Biochemist: The target is very short patch repair endonuclease, with the sequence: MKSKHGFETSRERSQLMRKIRSKDTGPEKALRKLLWNAGIRYRKNVKKLPGSPDLVIQKHRVAIFIDGEFWHGHNWEDKKQKLKTNKEYWIPKIEKNIVRDQATNHKLEYLGYKVLRFWQHEIEQNPAMCYLKVMQAIEK

The starting nanobody is: EVQLVESGGGLVQAGGSLRLSCAASGSTISTKGLGWYRQAPGKQRVVVASINSGGNTAYSNSVKGRFTISRDNAKNTVYLQMNSLKPEDTAVYYCWLIDTSWDIYWGQGTQVTVSS

Predicted structure:
Amino acid sequence: MKSKHGFETSRERSQLMRKIRSKDTGPEKALRKLLWNAGIRYRKNVKKLPGSPDLVIQKHRVAIFIDGEFWHGHNWEDKKQKLKTNKEYWIPKIEKNIVRDQATNHKLEYLGYKVLRFWQHEIEQNPAMCYLKVMQAIEK
Amino acid sequence: EVQLVESGGGLVQAGGSLRLSCAASGSTISTKGLGWYRQAPGKQRVVVASINSGGNTAYSNSVKGRFTISRDNAKNTVYLQMNSLKPEDTAVYYCWLIDTSWDIYWGQGTQVTVSS
């Protein structure tokens, strides 16, 4: 097969870098596909809003966070007691994140947003249920 | 290749019932998720029911209490029991499946028409 010997222009390099910047995980991608097929327009990774929501549906003012269980303290009282190492390092970090998440929700609500937080495992187990919760928030 | 084939659609009077079936081949229905969506004339596609591998179900507000999703893993089939049908339930109904690679597969659809 003939090629142009792999020559690459700066324009071709820039287009390649745009494609590489995708951060889709499988479960998150499934949720987004369900929303897109329903005609829901969203933006990803909106840094200008408090907490940098993972998805924002601007038309309906819905902000969506996808939280990792460790960093955001899923079942924290139980997990805090089961920490084996570096408790003095991890406990303050996790508890600061929990407080920050609550403050972020209030800031977004003050700005008129409905805030949805999904645990990573919730999306992995049932992205369609997460989709339905988003649709219910849009409908009220 | 995953193939989904819906059946059980038709014409029914308001207040009536229908049971939709969706047979899957090329994948088992006990994967990441299963469900039904519908597209009414001139409307967007919307999910109406879902069921996950653990048997947890969820429904849109428009069908909750009237529709029931279920599955039969031995027959590799998912069902939608539709009761108390209304003219606004008129749509093409599609089943969908999310496989272990997080790809979504859609059926070809079955028409449901509810006359007043």

Structural biologist: All structures and binding effects here are computed predictions, not measurements.

Biochemist: Numbering each chain sequentially, the first design puts N52L/W102I/D103N into the binder. What happens?

Structural biologist: W102, in CDR3, rests against target G26, P27, E124 and P127. N52, in CDR2, grazes target Q125 and N126, and D103 grazes target K33. Computed binding drops sharply, and no reliable pose emerges. Losing the broad aromatic ring is a plausible cause, though the substitutions are not separated.

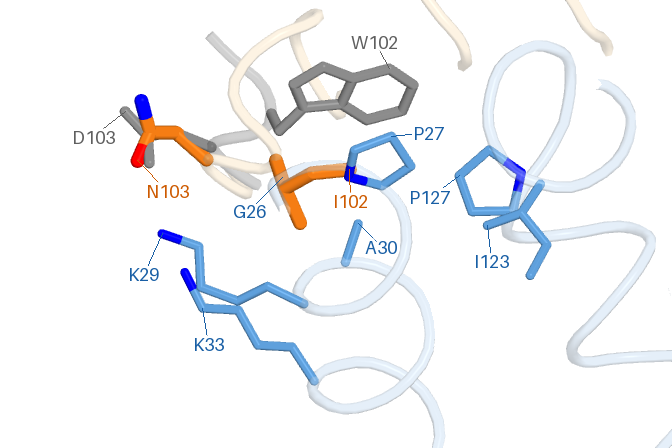
W102I/D103N is overlaid on the earlier pose near target G26, P27, K33 and P127, with old side chains gray, new ones orange and target residues blue. Dashes in these pictures mark polar contacts in a single prediction; a bond that most other predictions lack is treated as absent in the text.

Biochemist: What about S50I/N56D/D103G?

Structural biologist: All three make only light contact: S50 with target N126, A128, M129 and L132, N56 with target N126, and D103 with target K33. The calculation strongly disfavors this design and cannot place it confidently. Isoleucine may crowd the interface, or glycine may loosen CDR3.

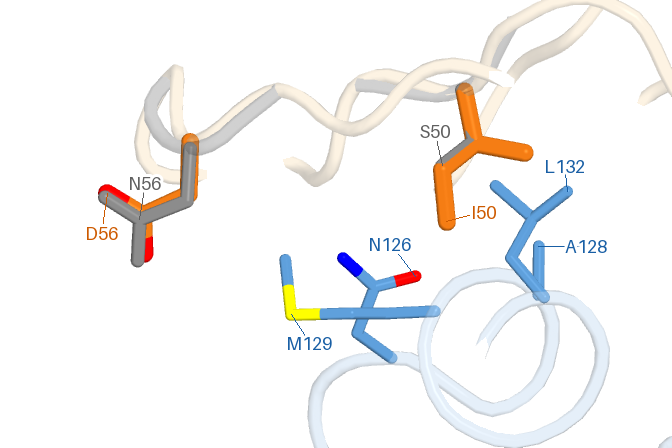
S50I/N56D is shown on the earlier pose beside target N126, A128, M129 and L132.

Biochemist: And G33I/W102Y?

Structural biologist: G33, in CDR1, has no lasting contact, while W102 covers the patch around target P27 and P127. Computed binding goes up greatly, and both substitutions are carried forward. I33 now lies against target N126, which also gains a hydrogen bond from binder S50. Y102 keeps tryptophan's contacts, adds target A30 and hydrogen-bonds to the backbone of target E124. Tyrosine probably suits this patch by combining a ring for the prolines with a polar tip, while isoleucine may fill a gap. Neither can be credited alone.

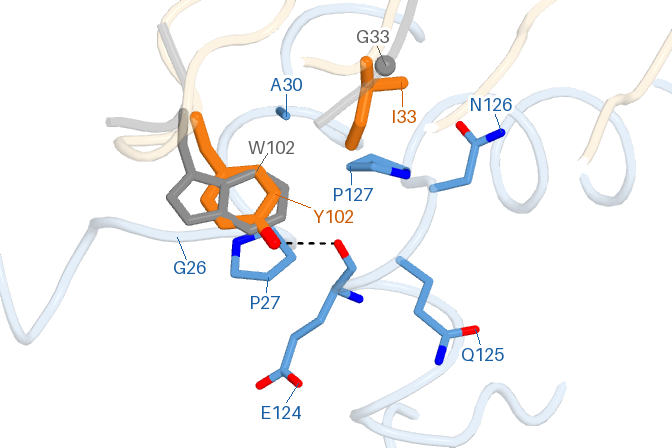
G33I/W102Y is shown with target P27, A30, E124, N126 and P127.

Biochemist: From there, how does S50M/Y102T/D103N fare?

Structural biologist: S50 and Y102 hold those hydrogen bonds to target N126 and E124, whereas D103 has no steady partner. The design is expected to reduce affinity greatly and has no dependable pose. Threonine is probably too short to replace tyrosine, and methionine lacks serine's hydroxyl.

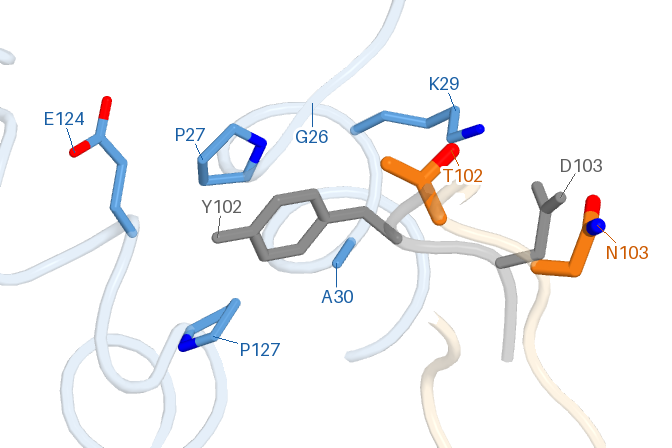
Y102T/D103N is overlaid on the earlier pose near target P27, K29, A30 and E124.

Biochemist: What does I33K/N56R/Y102R do?

Structural biologist: I33 leans on target N126, N56 brushes it, and Y102 covers the target's proline patch. Computed binding falls steeply, with no convincing placement. Three long, positively charged side chains may be costly to strip of water here.

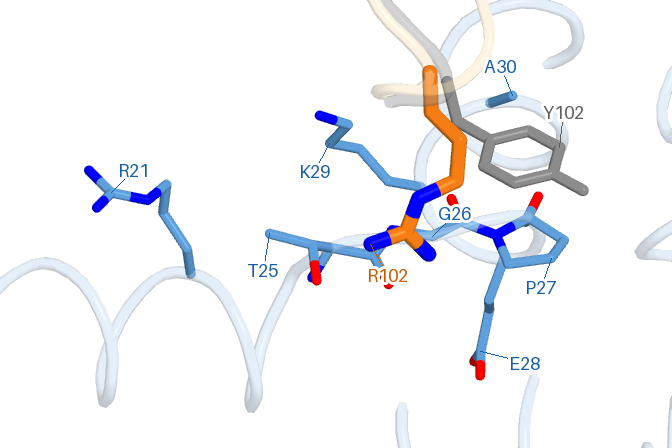
Y102R is shown on the earlier pose beside target G26, P27, E28 and A30.

Biochemist: How about I33P/A58L?

Structural biologist: I33 contacts target N126, and A58, in CDR2, sits against target M129. This pair is heavily disfavored by the calculation, leaving the pose uncertain. Proline could distort CDR1, and leucine may not fit where alanine does.

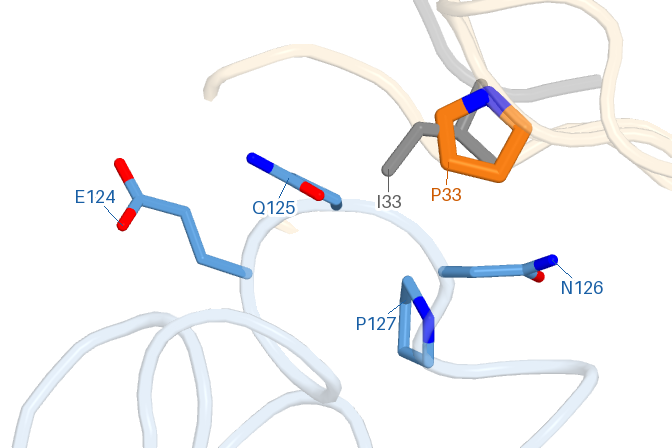
I33P is shown with target E124, Q125, N126 and P127.

Biochemist: And A58L/Y102W/D103L?

Structural biologist: A58 meets target M129, Y102 bonds to target E124, and D103 has no stable contact. Predicted binding goes far down, again without a trustworthy pose. Tryptophan lacks tyrosine's hydroxyl, but it does occupy this patch in the starting design, so I also suspect the recurring A58L.

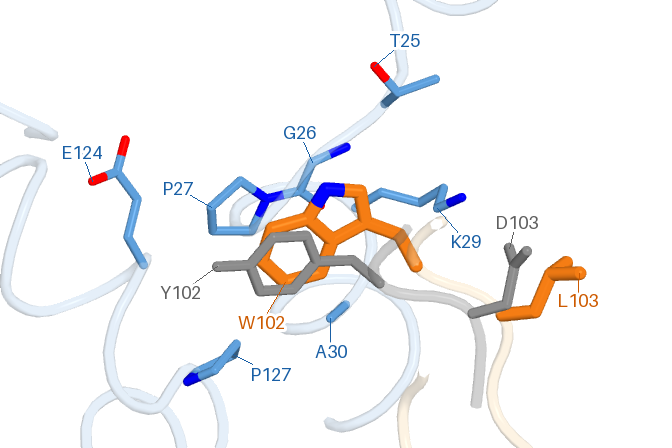
Y102W/D103L is overlaid on the earlier pose near target P27, K29, E124 and P127.

Biochemist: What happens with I33H/I104W?

Structural biologist: I33 touches target N126, while I104, in CDR3, nestles against helical target residues A30, K33 and L34. A large reduction in affinity is expected, and no clear pose is found. Tryptophan may be too bulky against that helix, although histidine could contribute.

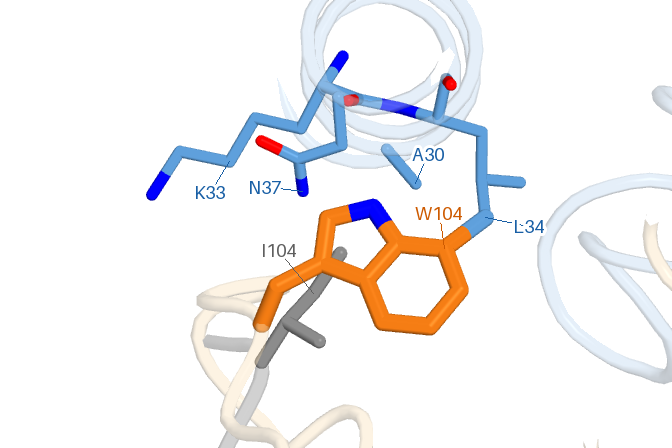
I104W is shown beside target A30, K33, L34 and N37.

Biochemist: What about Y59H/Y102L?

Structural biologist: Y59 skims target L132 and Q136, and Y102 lies on the target's prolines. The calculation strongly disfavors the pair and settles on no pose. Leucine is hydrophobic but offers neither a flat ring nor a hydroxyl, which may explain the loss.

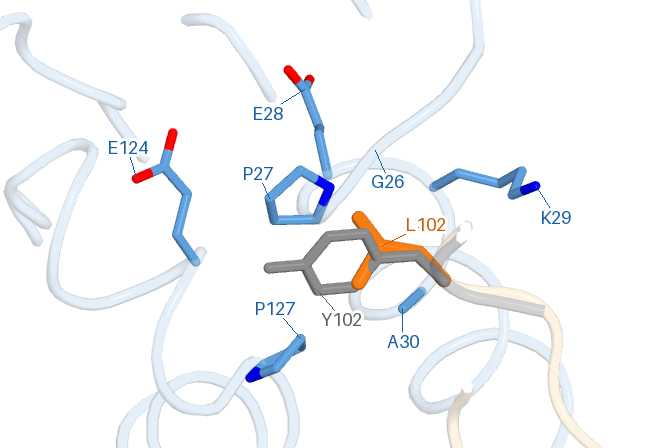
Y102L is shown on the earlier pose with target G26, P27, E124 and P127.

Biochemist: And I33D/N52I/Y102R?

Structural biologist: I33 and N52 both rest on target N126, and N52 and Y102 hydrogen-bond to the backbones of target Q125 and E124, respectively. Computed binding goes down, and the nanobody adopts a different pose. D33 forms a salt bridge with target K107, I52 contacts target K107 and Y110, and R102 makes a backbone hydrogen bond with target R100. These apparently do not make up for the original interface.

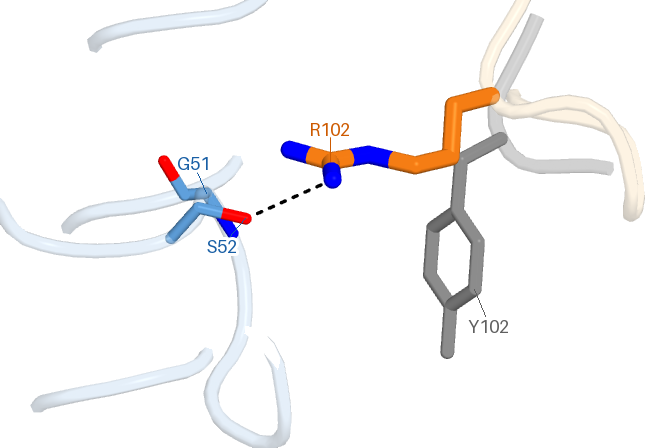
Y102R is shown near target G51 and S52, with the old binder overlaid on the new pose.

Biochemist: How does N52D/Y59K/Y102L do?

Structural biologist: N52 bonds to target Q125, Y59 lightly touches target L132 and Q136, and Y102 bonds to target E124. The design is expected to reduce affinity sharply and cannot be placed reliably. Y102L is again a likely cause, though two new charges complicate the reading.

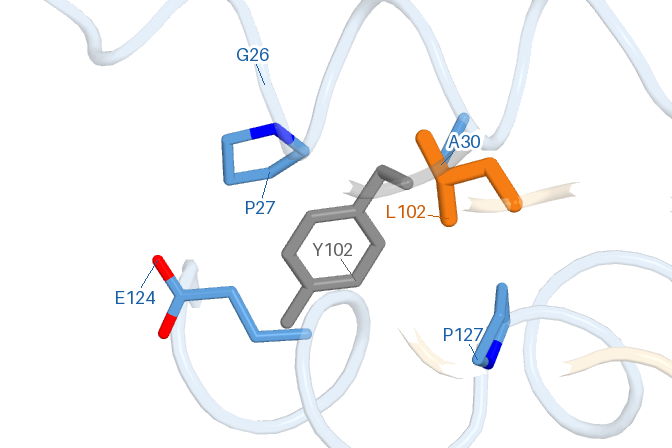
Y102L is shown with target G26, P27, A30, E124 and P127.

Biochemist: What about N56D/T100G?

Structural biologist: N56 just reaches target N126, and T100, in CDR3, has no persistent contact. Computed binding is essentially unchanged, so the pair is not kept. D56 grazes target N126 and M129, G100 finds no steady partner, and binder N52 loses its bond to target Q125. Both substituted positions seem peripheral.

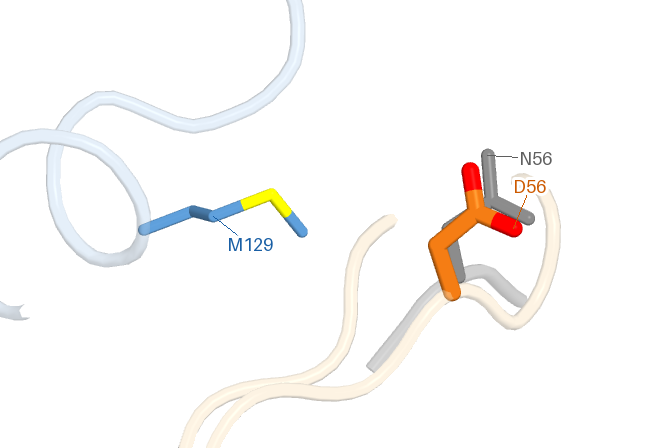
N56D is shown beside target M129.

Biochemist: And S50T/N52D/T100G?

Structural biologist: S50 hydrogen-bonds to target N126, N52 touches that residue and bonds to the backbone of target Q125, and T100 has no regular partner. The calculation favors this design, making it the best design so far. T50 keeps serine's bond and adds packing against target A128 and M129, while D52 hydrogen-bonds to target Q125. G100 still lacks steady contact. In the binder's framework, R45 gains a backbone-to-backbone hydrogen bond with target N37, and V46 meets target A38. Threonine's extra methyl plausibly fills space without sacrificing the hydroxyl, but its contribution is not isolated.

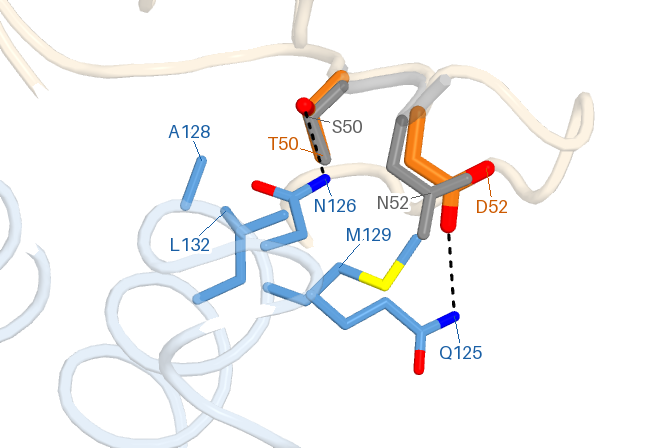
S50T/N52D is shown with target Q125, N126, A128 and M129.

Biochemist: With those three carried forward, what does Y59M/Y102M do?

Structural biologist: Y59 brushes target L132 and Q136, and Y102 spans the target's proline patch, including A30 and E124. Computed binding goes down markedly. M59 keeps the same faint contacts. M102 stays on the prolines but loses the hydrogen bond, and both it and binder I104 lose their packing against target A30. That suggests covering the prolines is only part of tyrosine's job.

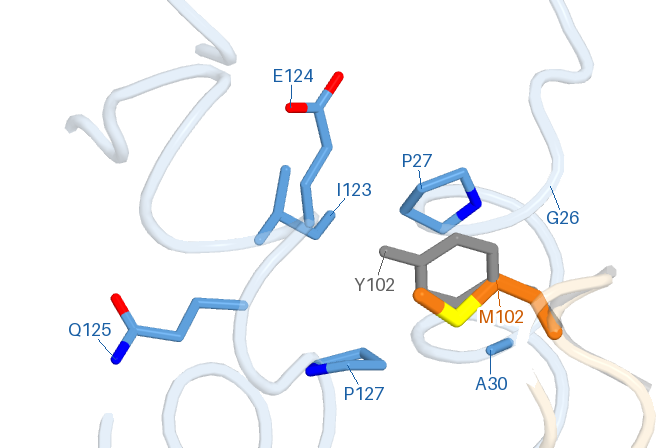
Y102M is shown beside target P27, A30, E124 and P127.

Biochemist: How about N56L/Y102R?

Structural biologist: N56 grazes target Q125 and M129, while Y102 covers the target's prolines and bonds to its E124. This design is strongly disfavored by the calculation. L56 settles against target M129, and binder D103 gains a salt bridge with target K33. R102 keeps target A30 and the E124 backbone bond but loses target G26, P27 and P127. The recently gained contacts of binder R45 and V46 also disappear. The hydrogen bond seems insufficient without the ring's packing.

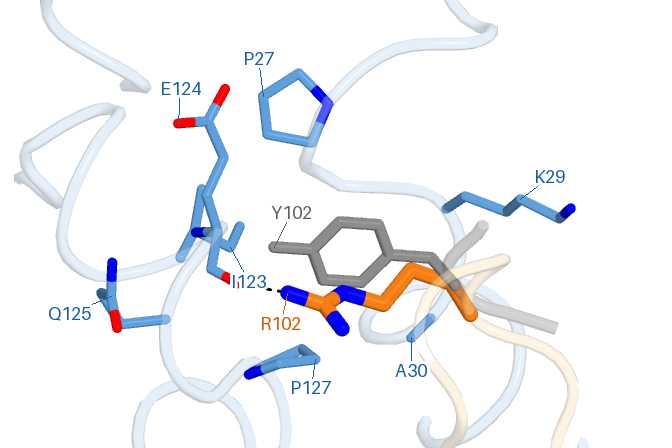
Y102R is shown with target P27, A30, E124 and P127.

Biochemist: Which design is best overall?

Structural biologist: The one carrying G33I/S50T/N52D/T100G/W102Y, which together are expected to enhance affinity greatly over the start, with a confidently predicted interface. Its sequence is: EVQLVESGGGLVQAGGSLRLSCAASGSTISTKILGWYRQAPGKQRVVVATIDSGGNTAYSNSVKGRFTISRDNAKNTVYLQMNSLKPEDTAVYYCWLIDGSYDIYWGQGTQVTVSS

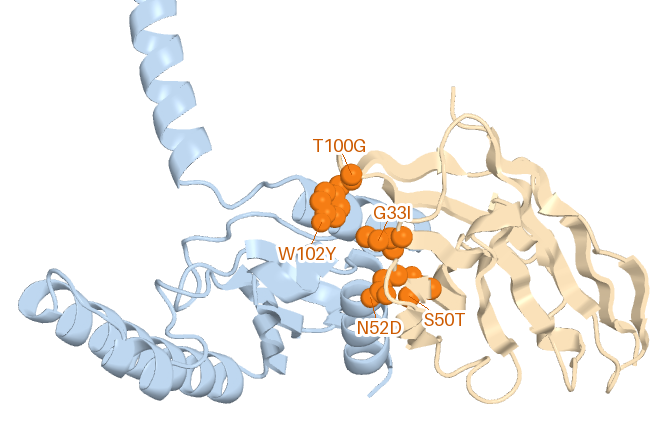
The whole final complex has the target in pale blue, the binder in pale orange and the side chains that differ from the start as orange spheres.

Biochemist: So what does this target want from a binder?

Structural biologist: The predictions favor tyrosine at binder position 102, with a ring against target G26, P27, A30 and P127 and a hydrogen bond to the E124 backbone. Nearby, the aliphatic binder I104 fits the target helix at A30, K33 and L34. Around target Q125 to M129, they favor hydrophobic I33, small hydroxyl-bearing T50, hydrogen-bonding D52 and compact A58 on the binder, supported by its W96. The framework also takes part: binder Q44 to V46 meet target N37 to G39, binder V47 lies on target Y131 and L132, and binder N61 hydrogen-bonds to target E139.

Binder positions 56 and 100 appear more tolerant. The predictions disfavor designs that replace the binder's Y102, put bulky side chains at 50, 58 or 104, or swap I33 for proline, histidine or a charged residue. Those substitutions all come in combinations, so each individual warning remains an inference.